Client: What are the target and the starting design?

Consultant: The target is a glycosyltransferase from asterids, possibly just one domain of it: MTISRQGKKQKVLMFPWLGHGHISPFLELAKKLNNTNLFDIYLCSTPANVSSIKKPLANDGSLAVRFIELHLRELPDLPPHLHTTNGLPLHLMPTLKKAFDKASPKFSRILEELQPDLLIYDLIQH

The binder is a nanobody, numbered sequentially along its chain rather than by an antibody scheme: QVQLVESGGGLVQVGGSLRLSCVVSGSVSSLLALGWYRQAPGKRREMVADIFITGTKNYAGSVKGRFTISRDNAKKTSYLQMNNVKPEDTGVYYCRLITRGDYWGQGTQVTVSS

The predicted pose of the binder on its target:
Amino acid sequence: MTISRQGKKQKVLMFPWLGHGHISPFLELAKKLNNTNLFDIYLCSTPANVSSIKKPLANDGSLAVRFIELHLRELPDLPPHLHTTNGLPLHLMPTLKKAFDKASPKFSRILEELQPDLLIYDLIQH
Amino acid sequence: QVQLVESGGGLVQVGGSLRLSCVVSGSVSSLLALGWYRQAPGKRREMVADIFITGTKNYAGSVKGRFTISRDNAKKTSYLQMNNVKPEDTGVYYCRLITRGDYWGQGTQVTVSS
């Protein structure tokens, strides 16, 4: 097969926990991997986190990360803007964890469809 | 068989506009992401934009603010609206579908002339 594109990139999916303290190390790793030109890098998080991450990245032209939104179930006391640990009242943390765990089928679907070559994820310690 | 057919390419003057379409035919499990890539002569194929089934859009920095990606899931189609085109936008534009793997179209030529 004669390939006109050079270096078919492998897909890396990053799935950190829902706080900036967990996401920031993944973004630093993504920057290093992007500099190799060997990887298509995807980061999966909630719309609330994706929105807050993209603002700083608009001013950093060196980071090329493609975001995939994971939409958690909307609950009466956990509306979508609270689908993050950033500024979350402590009493809602268990509710966020439950919403995150209930999103497992949606995340499994992303894995099936994206078929990443590498998955990098957080272990959440409570 | 899954096939991706691009259309809408051609000659456009600097500062002009062009709309590309990509129609997916065949049986697919889902349309996780539809994307556009481009390749200029002697250069690597680069991502231009993609749109995920959740509605999330991603753009290369070089086209942000000028290009808009959209999708029509019922028609299994993605669109790339190219506004305020520049000579650097010249190249072959390829459609990409992510659904249990990757599928690519054959490409459509876009040429920006002064």

All structures and outcomes here are predictions, plausible but unverified by experiment. The nanobody's CDR2 lies along the target strand from R66 to E69, with binder D50 forming a salt bridge to target R66. CDR1 and CDR3 meet the helix carrying target E113 and L114, and CDR3 also pairs with target K11 and D40.

Client: What does F52Y+I98H+T99G do to the nanobody?

Consultant: It is predicted to diminish binding sharply. F52 lay against target Y42 and I68, I98 touched target L114, and T99 hydrogen-bonded to target E113. The variant has no reliable placement, perhaps because two hydrophobic contacts become more polar.

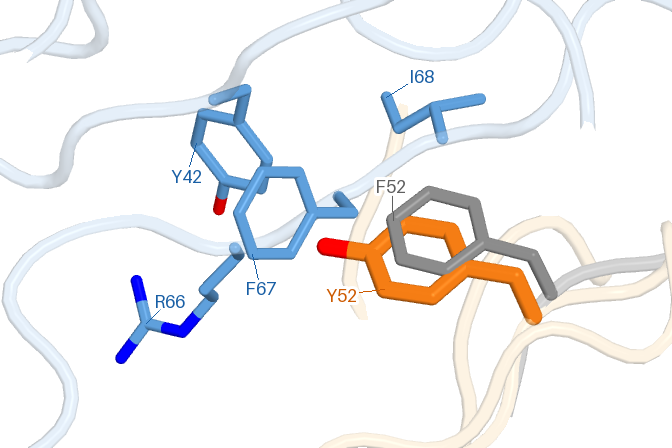
F52Y near target Y42, R66, F67 and I68, with the old side chain gray, the new orange and target residues blue. Here and below, any dashes link polar atoms that lie close in one sampled model; a bond that most other predictions lack is treated as absent in the text.

Client: And S30K+F52I+D102S?

Consultant: This is a much poorer predicted binder, with no settled position. It changes the side chains that hydrogen-bonded to target E113, covered target Y42 and paired with target K11, so the blame cannot be divided.

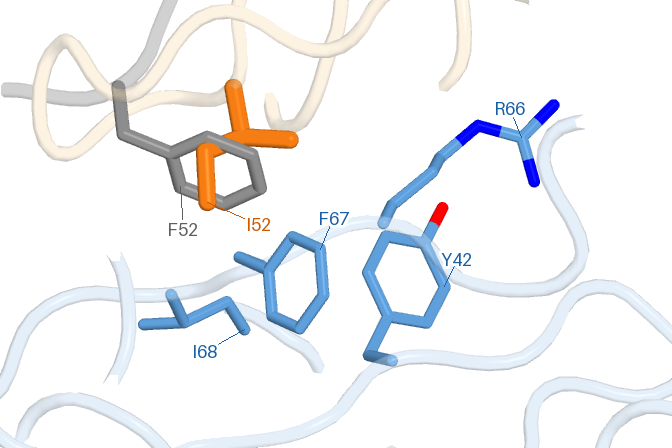
F52I beside target Y42, R66, F67 and I68.

Client: How about A33N+G101D?

Consultant: Predicted binding is improved, and this becomes the parent sequence. Neither new residue steadily touches the target, and the backbone hydrogen bond from position 101 to target Q115 disappears. However, binder T56 gains contact with target I68, and binder R100 with Q115. The benefit may be indirect, through loop shape.

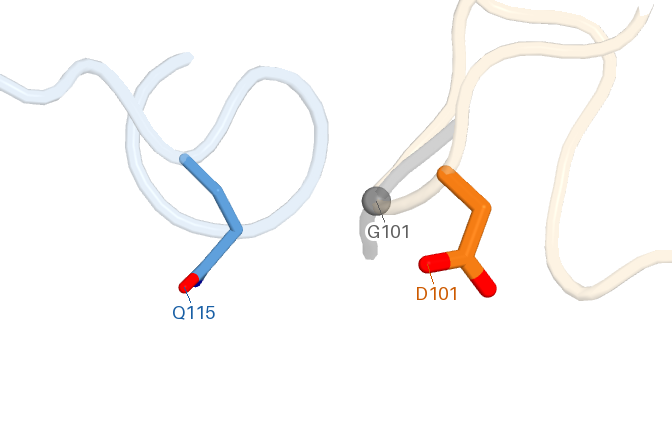
G101D with target Q115.

Client: What about L32M+T56P?

Consultant: It is far less likely to bind, by the model, and its pose is uncertain. L32 rested on target E113 and L114, while T56 hydrogen-bonded to the backbone of target E69. Proline lacks both a hydroxyl and a backbone NH, so it may suit that strand badly.

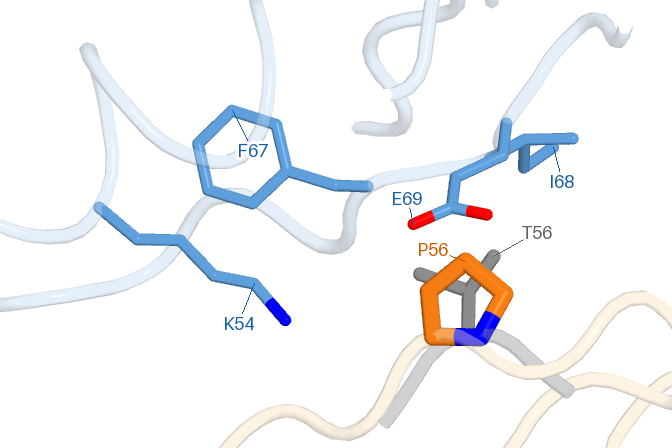
T56P near target K54, F67, I68 and E69.

Client: How does F52W+T54D fare?

Consultant: It is expected to hurt badly, and no dependable complex emerges. Tryptophan may crowd target Y42 and I68, and aspartate brings a negative charge where T54 grazed the acidic target E69.

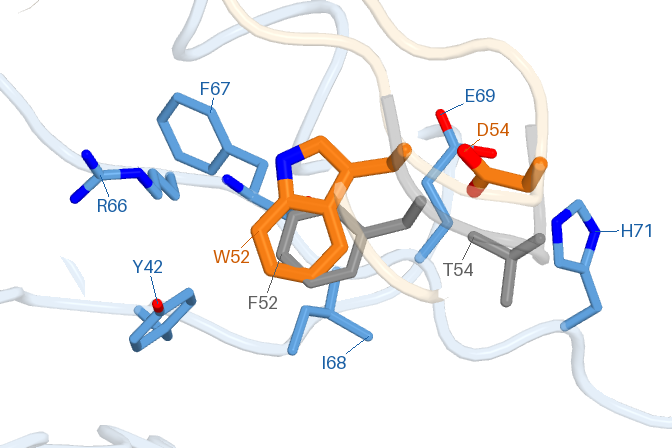
F52W+T54D among target Y42, R66, F67, I68, E69 and H71.

Client: And S30G+Y59P?

Consultant: Predicted binding is greatly reduced, leaving the placement unclear. S30 touched target E113, and Y59 only brushed target L63. Those are small contacts to lose, so altered backbone flexibility may matter more.

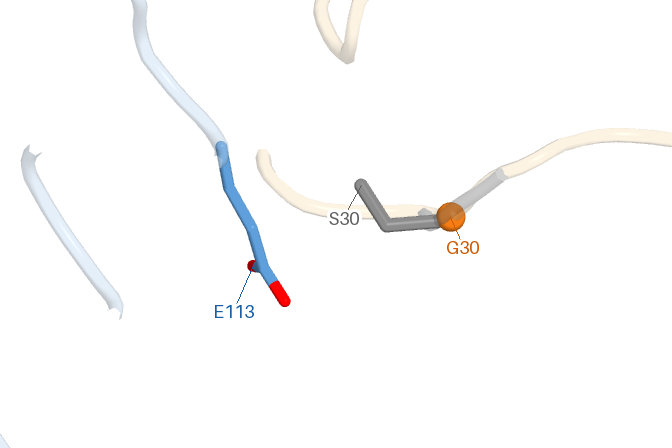
S30G near target E113, with the variant laid onto the earlier design's pose.

Client: What does N33V+L34M+D101G give?

Consultant: A much poorer predicted binder. Positions 33 and 34 still make no steady target contact, and G101 just skims target E113 and Q115. Binder T56 loses target I68 and its hydrogen bond to the E69 backbone, but other contacts form, so the size of the drop is hard to explain.

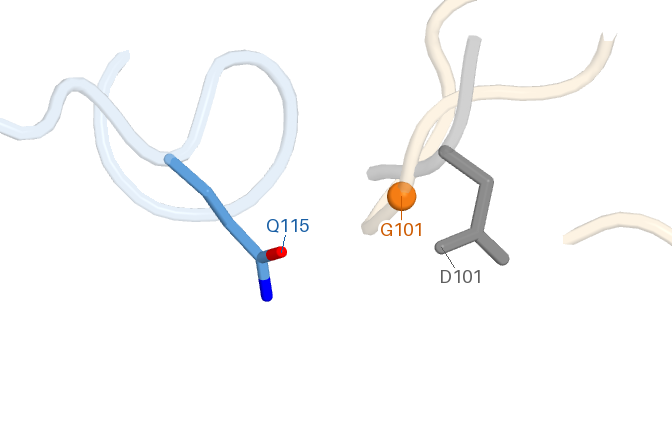
D101G with target Q115.

Client: What about F52L+D102E?

Consultant: The pair is predicted to diminish binding severely, with no trustworthy pose. Leucine stays hydrophobic but may fit target Y42 and I68 less well, and glutamate lengthens a side chain that lay against target K8.

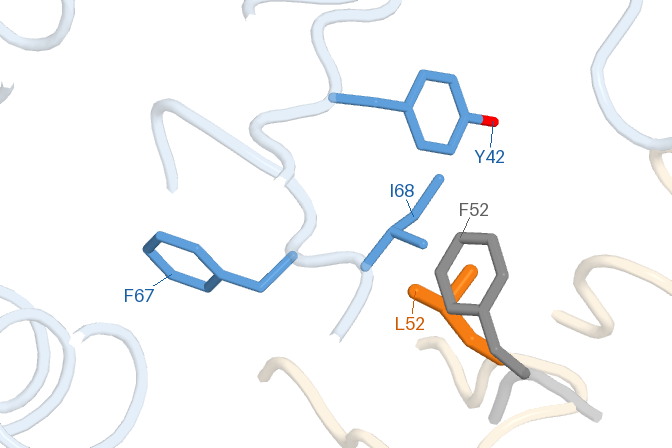
F52L beside target Y42, F67 and I68.

Client: And L32I+T99V?

Consultant: By the model, this variant is much less likely to bind, and its position is unresolved. Isoleucine moves the branch point of a side chain touching target E113 and L114. Valine removes a hydroxyl near target K11 and E113, though T99 made only slight contact there.

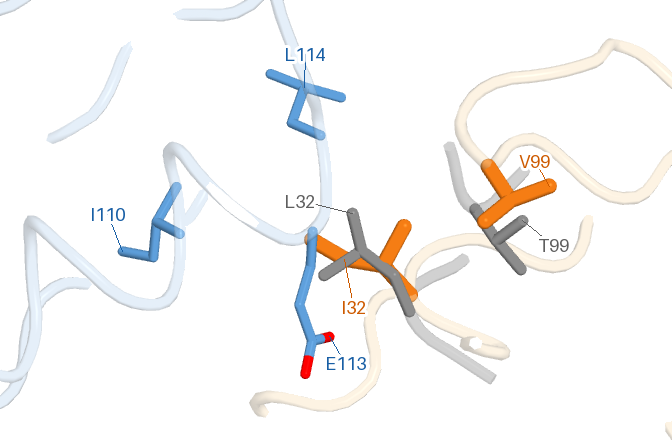
L32I+T99V near target I110, E113 and L114.

Client: How does L32Y+N33L do?

Consultant: It is predicted to boost binding and becomes the parent sequence. The pose shifts: Y32 keeps target E113 but leaves L114, which binder I98 now touches. L33 reaches target Y42, where asparagine had no steady contact. That added hydrophobic packing plausibly contributes.

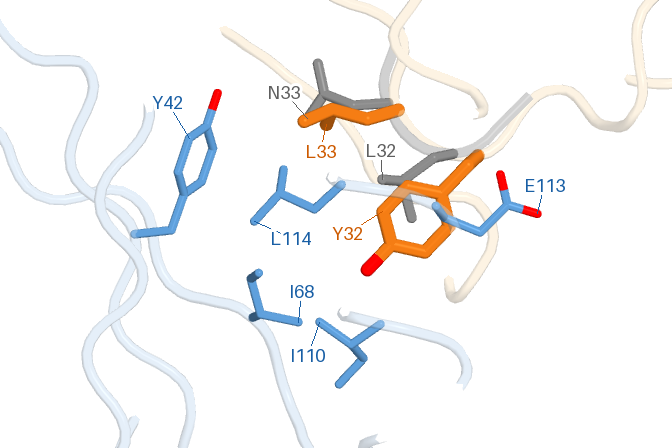
L32Y+N33L among target Y42, I68, I110, E113 and L114.

Client: What happens with Y32N+T99V?

Consultant: Predicted binding is heavily reduced, and the nanobody finds no convincing seat. Y32 lay against target E113 and T99 hydrogen-bonded to it. Asparagine is smaller and valine has no hydroxyl, so both contacts may suffer.

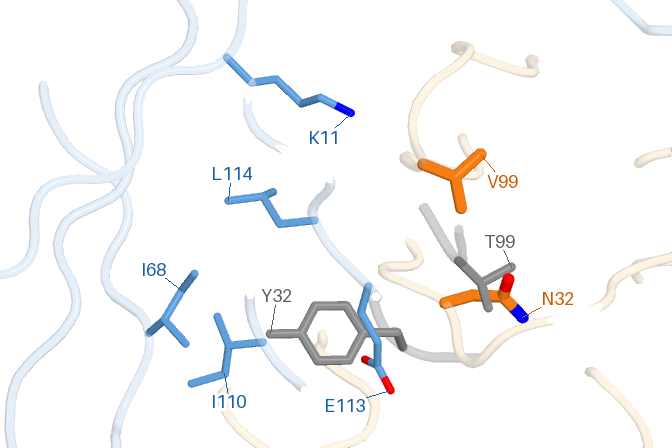
Y32N+T99V near target K11, I68, I110, E113 and L114.

Client: And I98R+D102W?

Consultant: These substitutions are expected to hurt greatly, with no credible pose. Arginine puts a charge where I98 met the hydrophobic target L114, and tryptophan cannot keep D102's salt bridge to target K11.

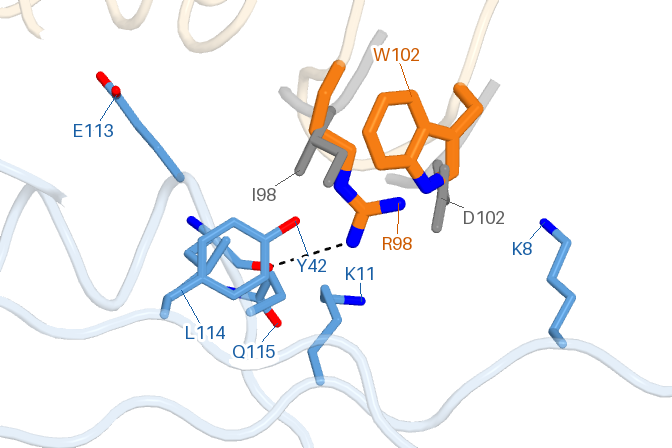
I98R+D102W near target K8, K11, Y42, E113, L114 and Q115.

Client: What about S30D+L33N+F52M?

Consultant: This is a better predicted binder and the new parent sequence. D30 gives up the hydrogen bond to target E113, and N33 leaves target Y42, but M52 keeps both Y42 and I68. As the pose shifts, binder S29 bonds to E113 and binder I53 settles against target R109 and I110. Methionine's flexibility may permit this, though no substitution is isolated.

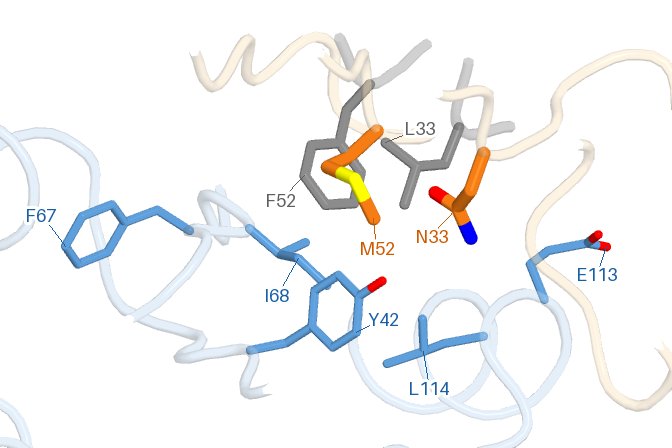
F52M+L33N among target Y42, F67, I68, E113 and L114.

Client: How does T54G+R96T fare?

Consultant: It is far less likely to bind, by the model, and cannot be placed with confidence. T54 hydrogen-bonded to the backbone of target E69 and touched target I110, while R96 paired with target D40. Losing both side chains probably outweighs any relief of repulsion between R96 and target R66.

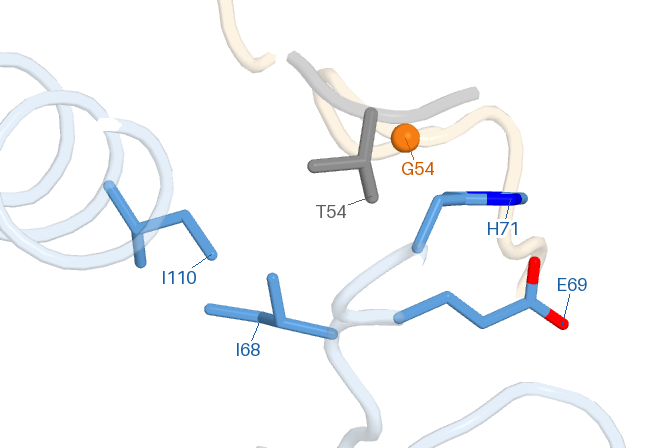
T54G near target I68, E69, H71 and I110.

Client: And L31I+Y59M+Y103P?

Consultant: Predicted binding is reduced by a wide margin. Positions 31 and 59 still only graze target R109 and L63, and 103 makes no steady contact. Elsewhere, binder S29, Y37 and R96 lose their bonds to target E113, R66 and D40, respectively, although binder D101 pairs with target K8. Proline may distort the base of CDR3.

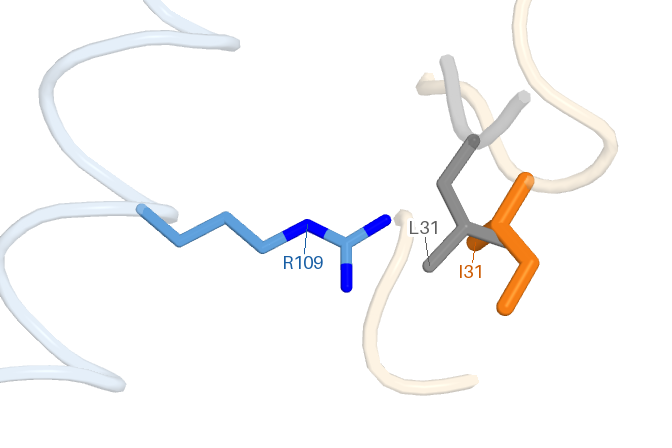
L31I with target R109.

Client: What does N33P+D101G do?

Consultant: It is expected to hurt considerably. P33 brushes target E113 but no longer L114, position 101 remains without steady contact, and binder S29 loses its hydrogen bond to E113. These modest changes hardly explain the drop, so loop shape may be involved.

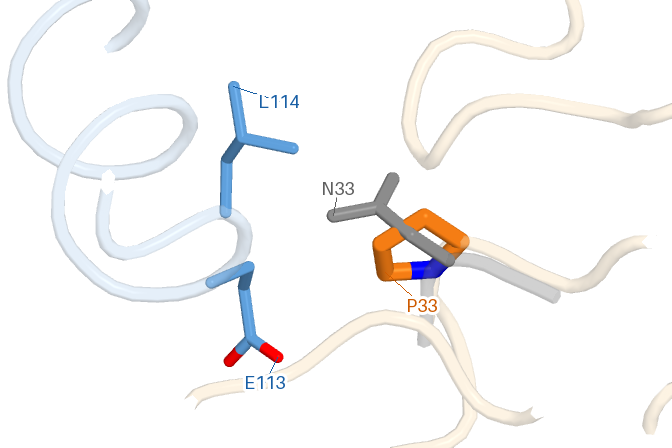
N33P near target E113 and L114.

Client: And I53D+R100Q?

Consultant: That makes a much poorer predicted binder. Q100 keeps arginine's contacts with target K8 and Q115. D53 gains a salt bridge to target R109, but loses target I110 and sits beside the like-charged target E113, whose hydrogen bond with binder S29 disappears. This points toward position 53, without proving it.

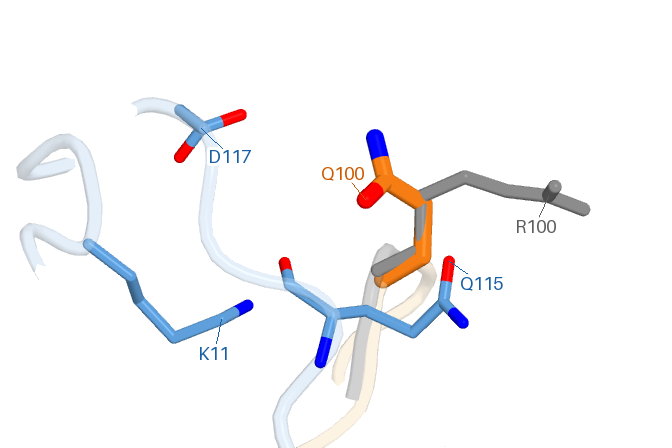
R100Q near target K11, Q115 and D117.

Client: Which design comes out best?

Consultant: The one carrying S30D+L32Y+A33N+F52M+G101D relative to the start. It is a far better predicted binder, with a confidently modelled interface: QVQLVESGGGLVQVGGSLRLSCVVSGSVSDLYNLGWYRQAPGKRREMVADIMITGTKNYAGSVKGRFTISRDNAKKTSYLQMNNVKPEDTGVYYCRLITRDDYWGQGTQVTVSS

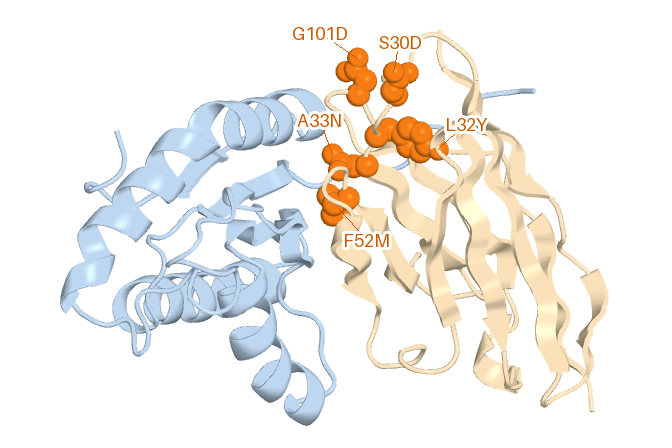
The whole final complex, target pale blue and binder pale orange, with side chains that differ from the start as orange spheres.

Client: So what does this target want from a binder?

Consultant: The predictions favor an interface centered on CDR2. Hydrophobic binder M52 covers target Y42 and I68, and I53 rests on the helix at target I110. Small polar side chains, binder T54, T56 and N58, hydrogen-bond along the target strand at F67 and E69. Acidic D50 and framework Y37 hold target R66, basic R96 pairs with target D40, and S29 supplies a hydrogen bond to target E113. Binder D101 accompanies every improvement despite making no steady contact in those designs.

Since substitutions came in groups, the cautions are tentative. The predictions disfavor Y, W, I or L at binder position 52, an acid at 53 or 54, polar replacements for I98, a return to glycine at 101, and proline at 33, 56, 59 or 103.